# Fitting a nanobody to a ribosome hibernation promoting factor

How does a binder grip a surface that mixes exposed backbone, greasy side chains and positive charge? That is the problem posed by this site, where β-strands lie beside a helix in ribosome hibernation promoting factor from Verrucomicrobiota. Every structure here, and every gain, loss or tie, is computed rather than measured.

Target: MNGQINITGINLELTEALKNYVNEKAAKLFEHNDRIIRANFDLEYIPTKAPEQSFVAKSTIEIAGPNIVLSVTSADLYKSIDELMDKLIRQIRRAHRLEKEKRNHPQDIDIGDDIPKTK

Starting nanobody: QVQLVESGGGLVQAGGSLRLSCAASGRTSSIYLTAWFRQAPGKEREFVAAVFRNGSTYYADSVKGRFTISRDNAKNTVFLQMNSLKPEDTAVYYCAAFTDEVVPLAPGSVDYWGQGTQVTVSS

The predicted pose of the binder on its target:
């Protein structure tokens, strides 16, 4: 394990099964980008929200550079976790690819003084 | 297009409070994350606080426990309640909108900026 994974629960129980599920999914993030220092996950049940917004999975990925943040809500905690992880892995792969190209072609990256936006 | 207009800045003594507002107009449904950044003279813009479309919040360590970011129910205005202000909080505060779902919290990732509002905290 090359990085640190922290899991916090709010208004829900962090069972061993839930912790194992999150740890297994999060380990894949470290496999795709070795610059990740720590992955923090906040899991919350908000019973006063509509069902589709009652289970929150939030992440802060500490990486060399600015932190990457994402929050997903749904009617099911495991669905929120799955969606969170799928979106994080895509961004982590993208960040790793851009960092690798920066090392190989540093002049091309420096040309973008007005940071280009992909839309 | 999205337009952001800040208000609520001003001069306040240390220990005081201010509430900043950011009113969004235009294609506001494209916004996933609204944030406040600040820039002190001679320094780079730095992240302060953010609120996601789903209501989740995130704070820089330097403001945790003192600042609160929130949205109104109409989803077009974001507030920054700043309590226990210190002279080190003196800066121009900018509202920022992110239209990408997963973003680094950096100025280069911001899609739309407001004009900024000055906050001055005197000792």
């Amino acid at each position: 394990m090359n990085g640190q994974i922290n899991i916090t629960g709010i208004n829900l129980e962090l069972t061993e099964a839930l912790k194992n599920y999150v740890n297994e999914k999060a380990a894949k993030l470290f496999e795709h980008n070795d610059r990740i220092i720590r992955a923090n996950f906040d899991l919350e049940y908000i019973p006063t929200k509509a069902p589709e917004q009652s289970f929150v999975a939030k992440s802060t990925i500490e990486i060399a550079g600015p932190n990457i943040v994402l929050s997903v809500t749904s009617a099911d905690l495991y669905k929120s976790i799955d969606e969170l992880m799928d979106k994080l892995i895509r961004q982590i792969r993208r960040a790793h690819r851009l960092e690798k190209e920066k090392r190989n072609h540093p002049q091309d990256i420096d040309i973008g003084d007005d940071i280009p936006k992909t839309k | 297009q999205v337009q952001l207009v800040e208000s609520g800045g001003g001069l306040v003594q240390a220990g005081g409070s201010l509430r900043l507002s950011c009113a969004a107009s235009g294609r506001t449904s494209s916004i996933y994350l609204t944030a406040w950044f600040r820039q002190a003279p001679g320094k780079e813009r730095e992240f302060v606080a953010a609120v996601f479309r789903n209501g989740s919040t995130y704070y820089a360590d330097s403001v945790k426990g003192r600042f609160t970011i929130s949205r109104d129910n109409a989803k077009n205005t974001v507030f920054l309640q700043m309590n226990s202000l210190k002279p080190e909080d003196t800066a121009v505060y900018y509202c920022a909108a992110f239209t990408d779902e997963v973003v680094p919290l950096a100025p280069g990732s911001v899609d739309y900026w407001g004009q900024g509002t000055q906050v001055t905290v005197s000792s």

Numbering runs sequentially along each chain, without an antibody scheme. All mutations are in the binder, and each candidate is compared with the baseline, the best design so far.

## Y58R/T99S

Binder Tyr58, in CDR2, rests on target Thr60 and Val69 and hydrogen-bonds to Asn67. Thr99, in CDR3, has no steady target contact. Is Y58R/T99S bad news for binding?

Yes, predicted binding suffers badly, and no reliable pose emerges. Arginine may suit this partly greasy, lysine-bearing surface poorly, though the two mutations cannot be separated.

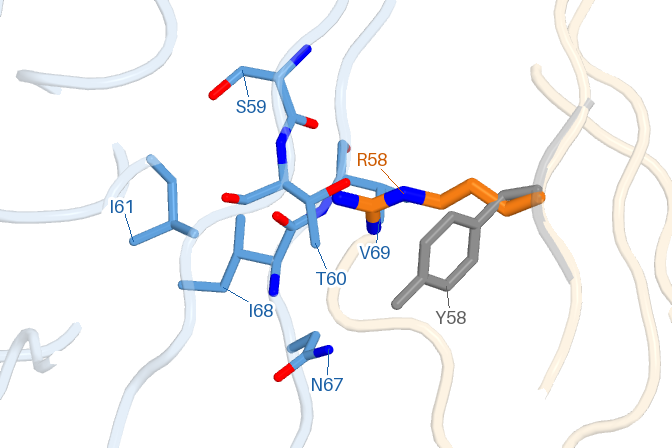
Y58R is laid onto the earlier pose near target Thr60, Asn67 and Val69, with the old side chain gray, the new one orange and target residues blue. Throughout, dashed lines are the polar contacts of just the one model drawn; the text counts only contacts that most of the models share.

## Y58H

Histidine puts a smaller ring in place of the binder tyrosine that touches target Thr60, Asn67 and Val69. Does this tend to improve or spoil binding?

It is predicted to spoil it severely. The binder's placement becomes uncertain, perhaps because a polar ring covers Val69 poorly.

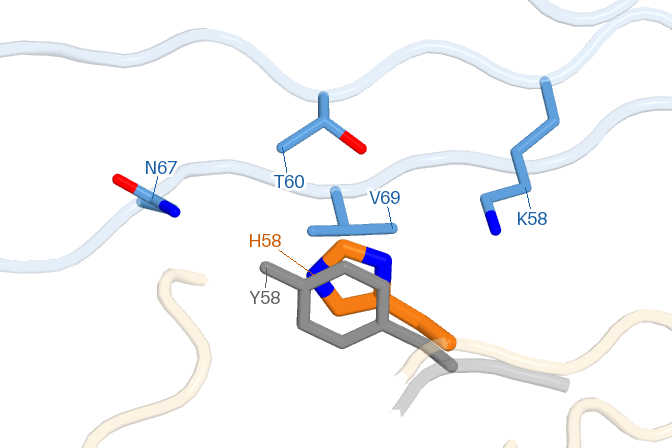
Y58H is shown with target Lys58, Thr60, Asn67 and Val69.

## Y58F/A106G

Binder Tyr58 loses its hydroxyl beside target Asn67, and Ala106 in CDR3 loses its methyl beside target Pro66. How would affinity compare with the baseline?

Predicted affinity is higher, and this becomes the baseline. Phe58 lies against target Lys58 and Val69, while Gly106 only grazes Pro66. The Asn67 hydrogen bond appears dispensable, though either mutation could supply the gain.

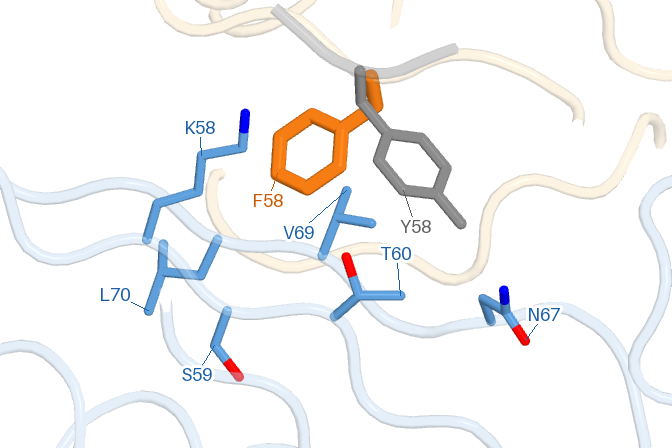
Y58F is shown with target Lys58, Thr60, Asn67 and Val69.

## T57R/E101Q

Binder Thr57, in CDR2, hydrogen-bonds through its backbone to target Lys58. Glu101, in CDR3, forms a salt bridge with target Lys87 but sits near the like-charged Glu83. Is this pair positive, negative or null for affinity?

Strongly negative, by prediction, with no trustworthy pose. Glutamine cannot make the salt bridge and arginine adds positive charge near a lysine, so either could be responsible.

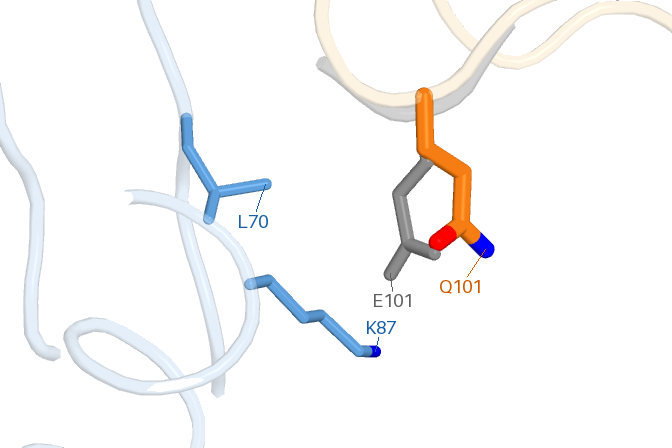
E101Q is laid onto the earlier pose beside target Leu70 and Lys87.

## P104A

Binder Pro104, in CDR3, leans on target Ile68 in the baseline. Does alanine leave affinity intact?

No, predicted affinity actually increases, and P104A is carried forward. Ala104 only brushes target Pro66, Asn67 and Ile68, but binder Val103 now nestles against Val69, and Glu101 no longer sits close to target Glu83. Removing the proline ring may let the loop settle better along the strand.

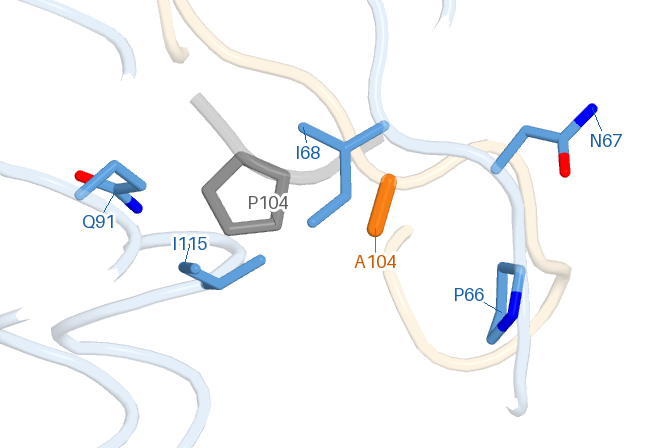
P104A is shown with target Pro66, Asn67 and Ile68.

## V102S

Binder Val102, in CDR3, sits between strand and helix against target Leu70, Lys87 and Gln91. Is serine here bad news for binding?

Yes, modelled binding suffers greatly. Ser102 keeps Leu70 and hydrogen-bonds to Gln91 but loses Lys87, while binder Asp100 gains a salt bridge with target Arg94. The new polar contacts apparently cannot repay the lost hydrophobic filling.

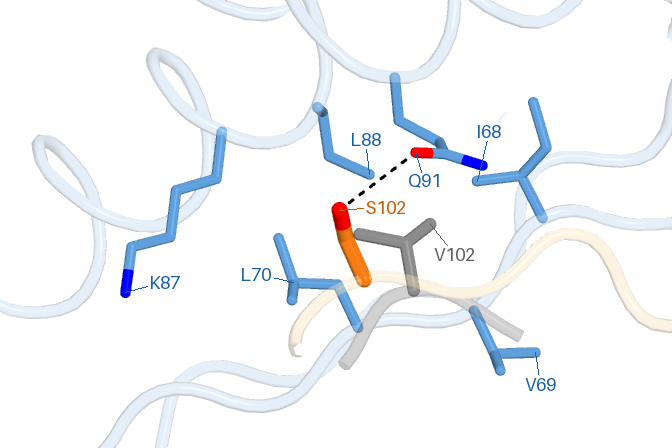
V102S is shown with target Leu70, Lys87 and Gln91.

## S29F/L33P

Both positions lie in the binder's CDR1, where Ser29 has no steady target contact and Leu33 just skims target Val69. Do these mutations tend to improve or spoil binding?

They are predicted to improve it, and both join the baseline. Neither new residue steadily touches the target, but the pose shifts and binder Glu101 gains contact with target Leu70. The effect seems indirect, and the contacts do not reveal which mutation matters.

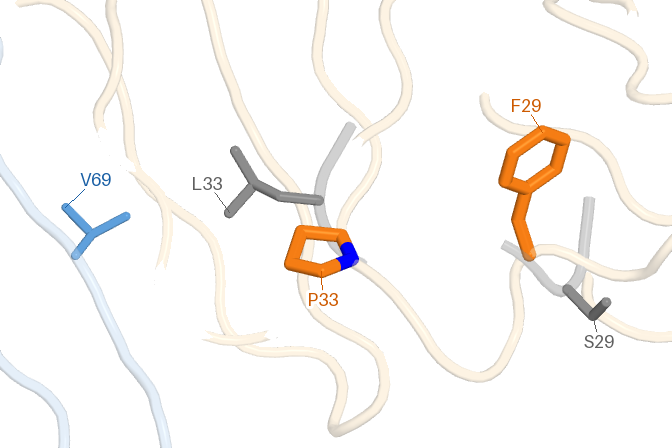
S29F and L33P are shown with target Val69.

## T57I/E101I

Binder Thr57 makes its backbone hydrogen bond to target Lys58, and Glu101 lies along Leu70 and pairs with Lys87. How would a version with isoleucine at both positions compare?

Its predicted affinity is lower. The pose shifts, although the backbone bond survives and Ile101 still touches Leu70 and Lys87. The missing salt bridge is a plausible cause, but T57I may contribute.

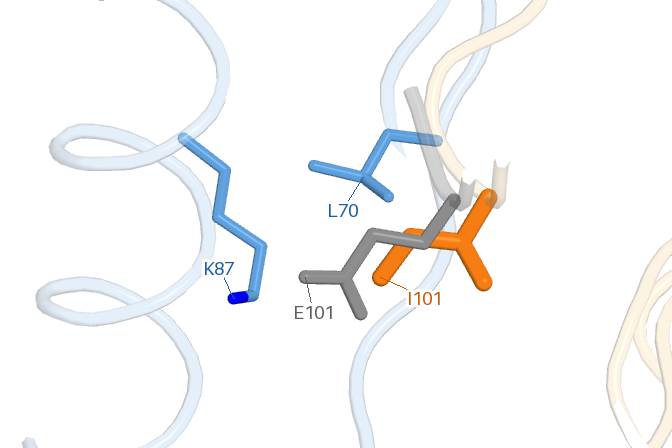
E101I is shown with target Leu70 and Lys87.

## E101D/A104S

Aspartate shortens binder Glu101, the partner of target Lys87. Serine adds a hydroxyl to Ala104, which lightly touches target Pro66, Asn67 and Ile68. Is the effect positive, negative or null?

Most likely null, as predicted affinity is about the same, and the baseline stays. Asp101 keeps the salt bridge and the Leu70 contact, while Ser104 remains peripheral. Charge may matter more than length at 101.

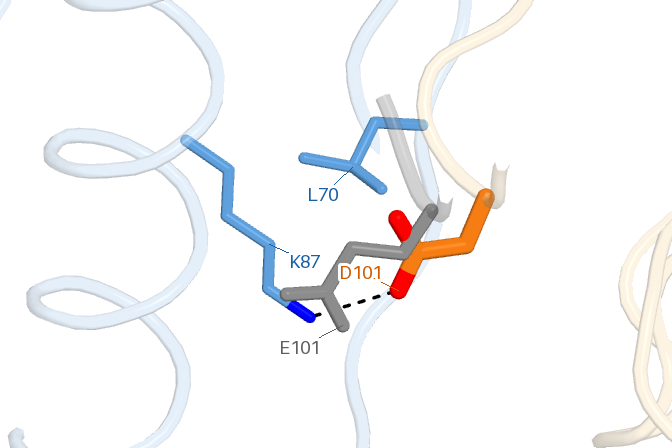
E101D is shown with target Leu70 and Lys87.

## A104G

Glycine removes the methyl of binder Ala104, which makes only glancing contact with target Pro66, Asn67 and Ile68. Is affinity left intact?

No, predicted affinity drops sharply. Gly104 loses touch with Pro66, the pose shifts, and binder Glu101 leaves target Leu70. This position may chiefly govern loop shape, with proline too restrictive and glycine too loose.

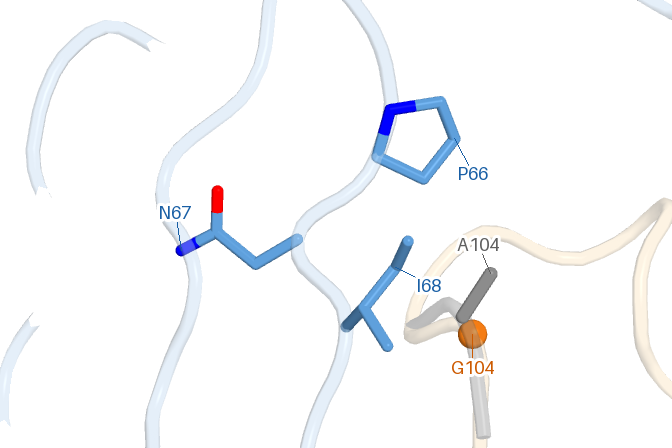
A104G is shown with target Pro66, Asn67 and Ile68.

## L105I

Binder Leu105, in CDR3, makes a backbone-to-backbone hydrogen bond with target Asn67 and covers Val69. Is its isomer bad news for binding?

Yes, the prediction is much worse. Ile105 keeps both interactions and also presses on Asn67, but binder Glu101 loses target Leu70. Branching nearer the backbone may nudge the loop, though the contacts hardly explain so large a loss.

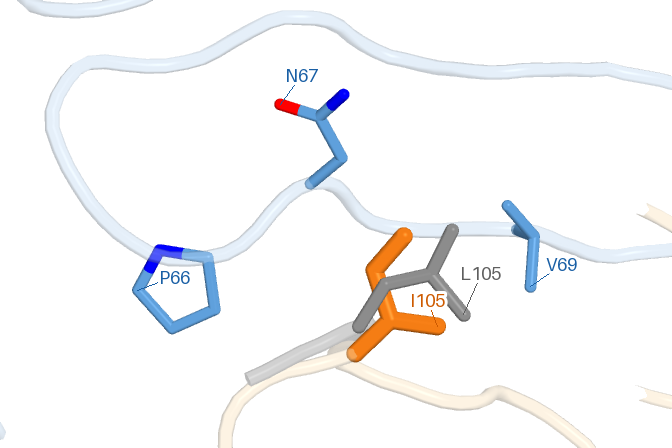
L105I is shown with target Pro66, Asn67 and Val69.

## F58E/G106K

Binder Phe58 lies against target Lys58 and Val69, while Gly106 grazes Pro66. Does putting charges at both positions improve or spoil binding?

It spoils predicted binding badly, leaving no dependable pose. Glutamate could in principle pair with target Lys58, but it sacrifices the ring over Val69. Binder Lys106 may share the blame.

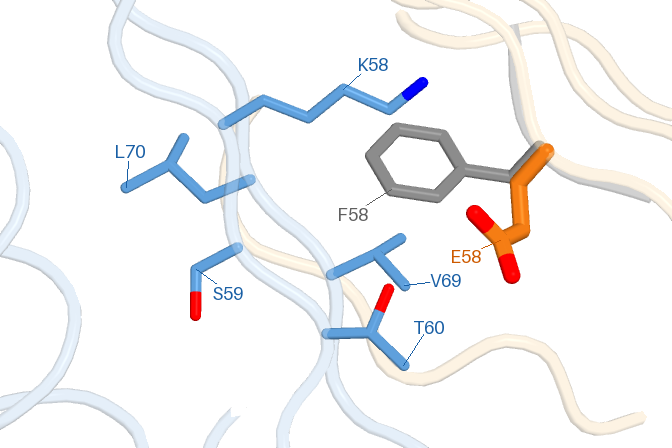
F58E is laid onto the earlier pose near target Lys58, Thr60 and Val69.

## F58N

Imagine changing only binder Phe58, the ring against target Lys58 and Val69, to asparagine. How would affinity compare?

It is expected to be far lower, and the binder finds no convincing placement. Together with the histidine result, this suggests that the position needs a large, mostly nonpolar ring.

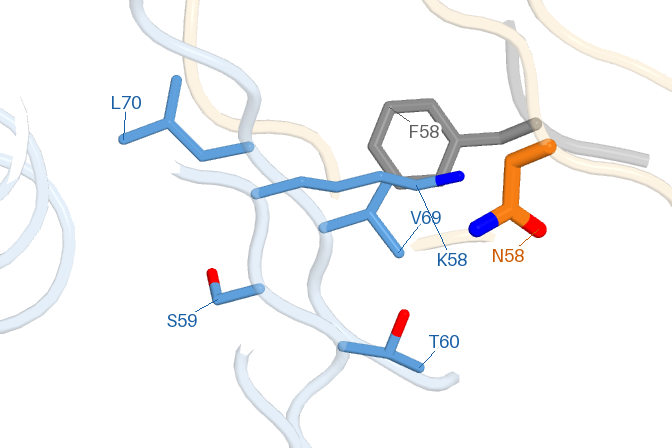
F58N is shown with target Lys58, Thr60 and Val69.

## V102L

Leucine enlarges binder Val102, which contacts target Leu70, Lys87 and Gln91. Is that positive, negative or null for affinity?

Negative, in the model. Leu102 keeps those neighbours and also reaches target Ile68 and Leu88, but binder Glu101 loses Leu70. The extra bulk may displace the loop from a hollow that valine fills better than either serine or leucine.

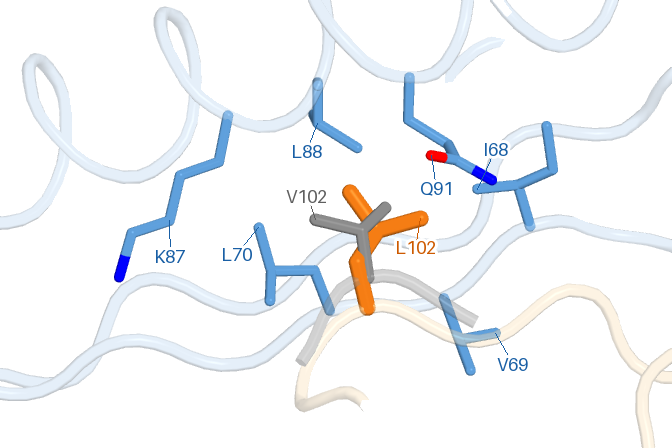
V102L is shown with target Ile68, Leu70, Lys87, Leu88 and Gln91.

## S56V/G108A

Binder Ser56, in CDR2, hydrogen-bonds to target Ser71, whereas Gly108 in CDR3 has no steady target contact. Does this pair leave affinity intact?

No, predicted affinity falls steeply. Binder Val56 touches target Lys58 and Ser71 without the hydrogen bond, and binder Glu101 loses target Leu70. The missing hydroxyl is a likely cause, although Ala108, still away from the target, could disturb the loop.

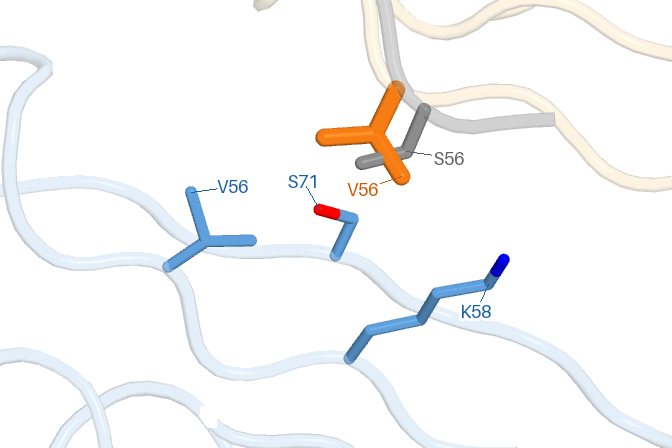
S56V is shown with target Val56, Lys58 and Ser71.

## L105M/G106R

Binder Leu105 covers target Val69 and bonds to the Asn67 backbone, and Gly106 sits lightly beside Pro66. Are methionine and arginine here bad news for binding?

Yes, computed binding suffers heavily. Met105 keeps leucine's interactions and adds packing against Asn67, and Arg106 rests on Pro66, but binder Glu101 loses target Leu70. As with isoleucine, leucine's shape may be missed, though arginine's part cannot be separated.

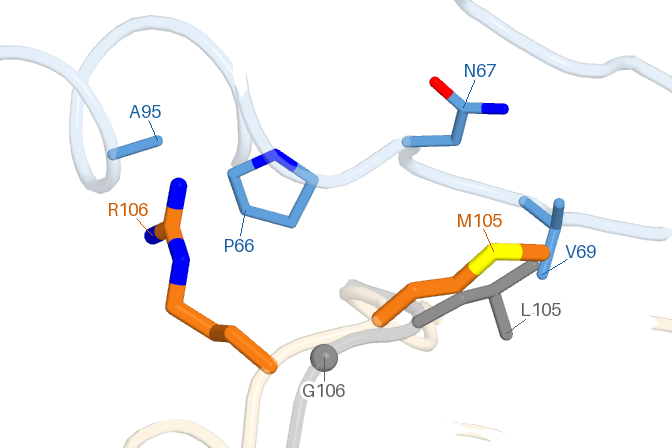
L105M and G106R are shown with target Pro66, Asn67 and Val69.

## What this target wants

The best design carries S29F/L33P/Y58F/P104A/A106G. It is predicted to bind far better than the starting nanobody, with a confidently modelled interface.

Final nanobody: QVQLVESGGGLVQAGGSLRLSCAASGRTFSIYPTAWFRQAPGKEREFVAAVFRNGSTFYADSVKGRFTISRDNAKNTVFLQMNSLKPEDTAVYYCAAFTDEVVALGPGSVDYWGQGTQVTVSS

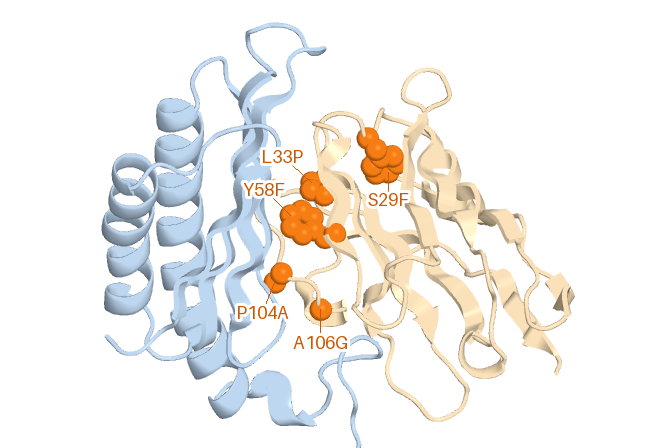
The final complex has the target in pale blue, the binder in pale orange and the side chains that differ from the start as orange spheres.

The predictions favor a binder that clasps the target strand around Val69. In CDR3, the backbones of Val103 and Leu105 hydrogen-bond to target Val69 and Asn67, and their side chains join CDR2's Phe52 and Phe58 around Val69. Binder Asn54 and Ser56 hydrogen-bond to target Ser71, and the Thr57 backbone bonds to target Lys58. Phe52, Asn54 and Val103 are never varied, so their importance rests on contacts alone.

The favored binder side chains are a nonpolar aromatic ring at 58, valine at 102 and leucine at 105. Less certainly, since these mutations come in pairs, the predictions favor a hydroxyl at 56, an acid at 101 facing target Lys87, a small residue at 106, and Phe29 together with Pro33. Position 104 does best with alanine, and serine appears tolerable.

The predictions argue against small polar or charged residues at 58, serine or extra bulk at 102, glycine at 104 and isoleucine at 105. They also warn against adding contacts for their own sake, since several candidates touch more of the target locally yet fare worse.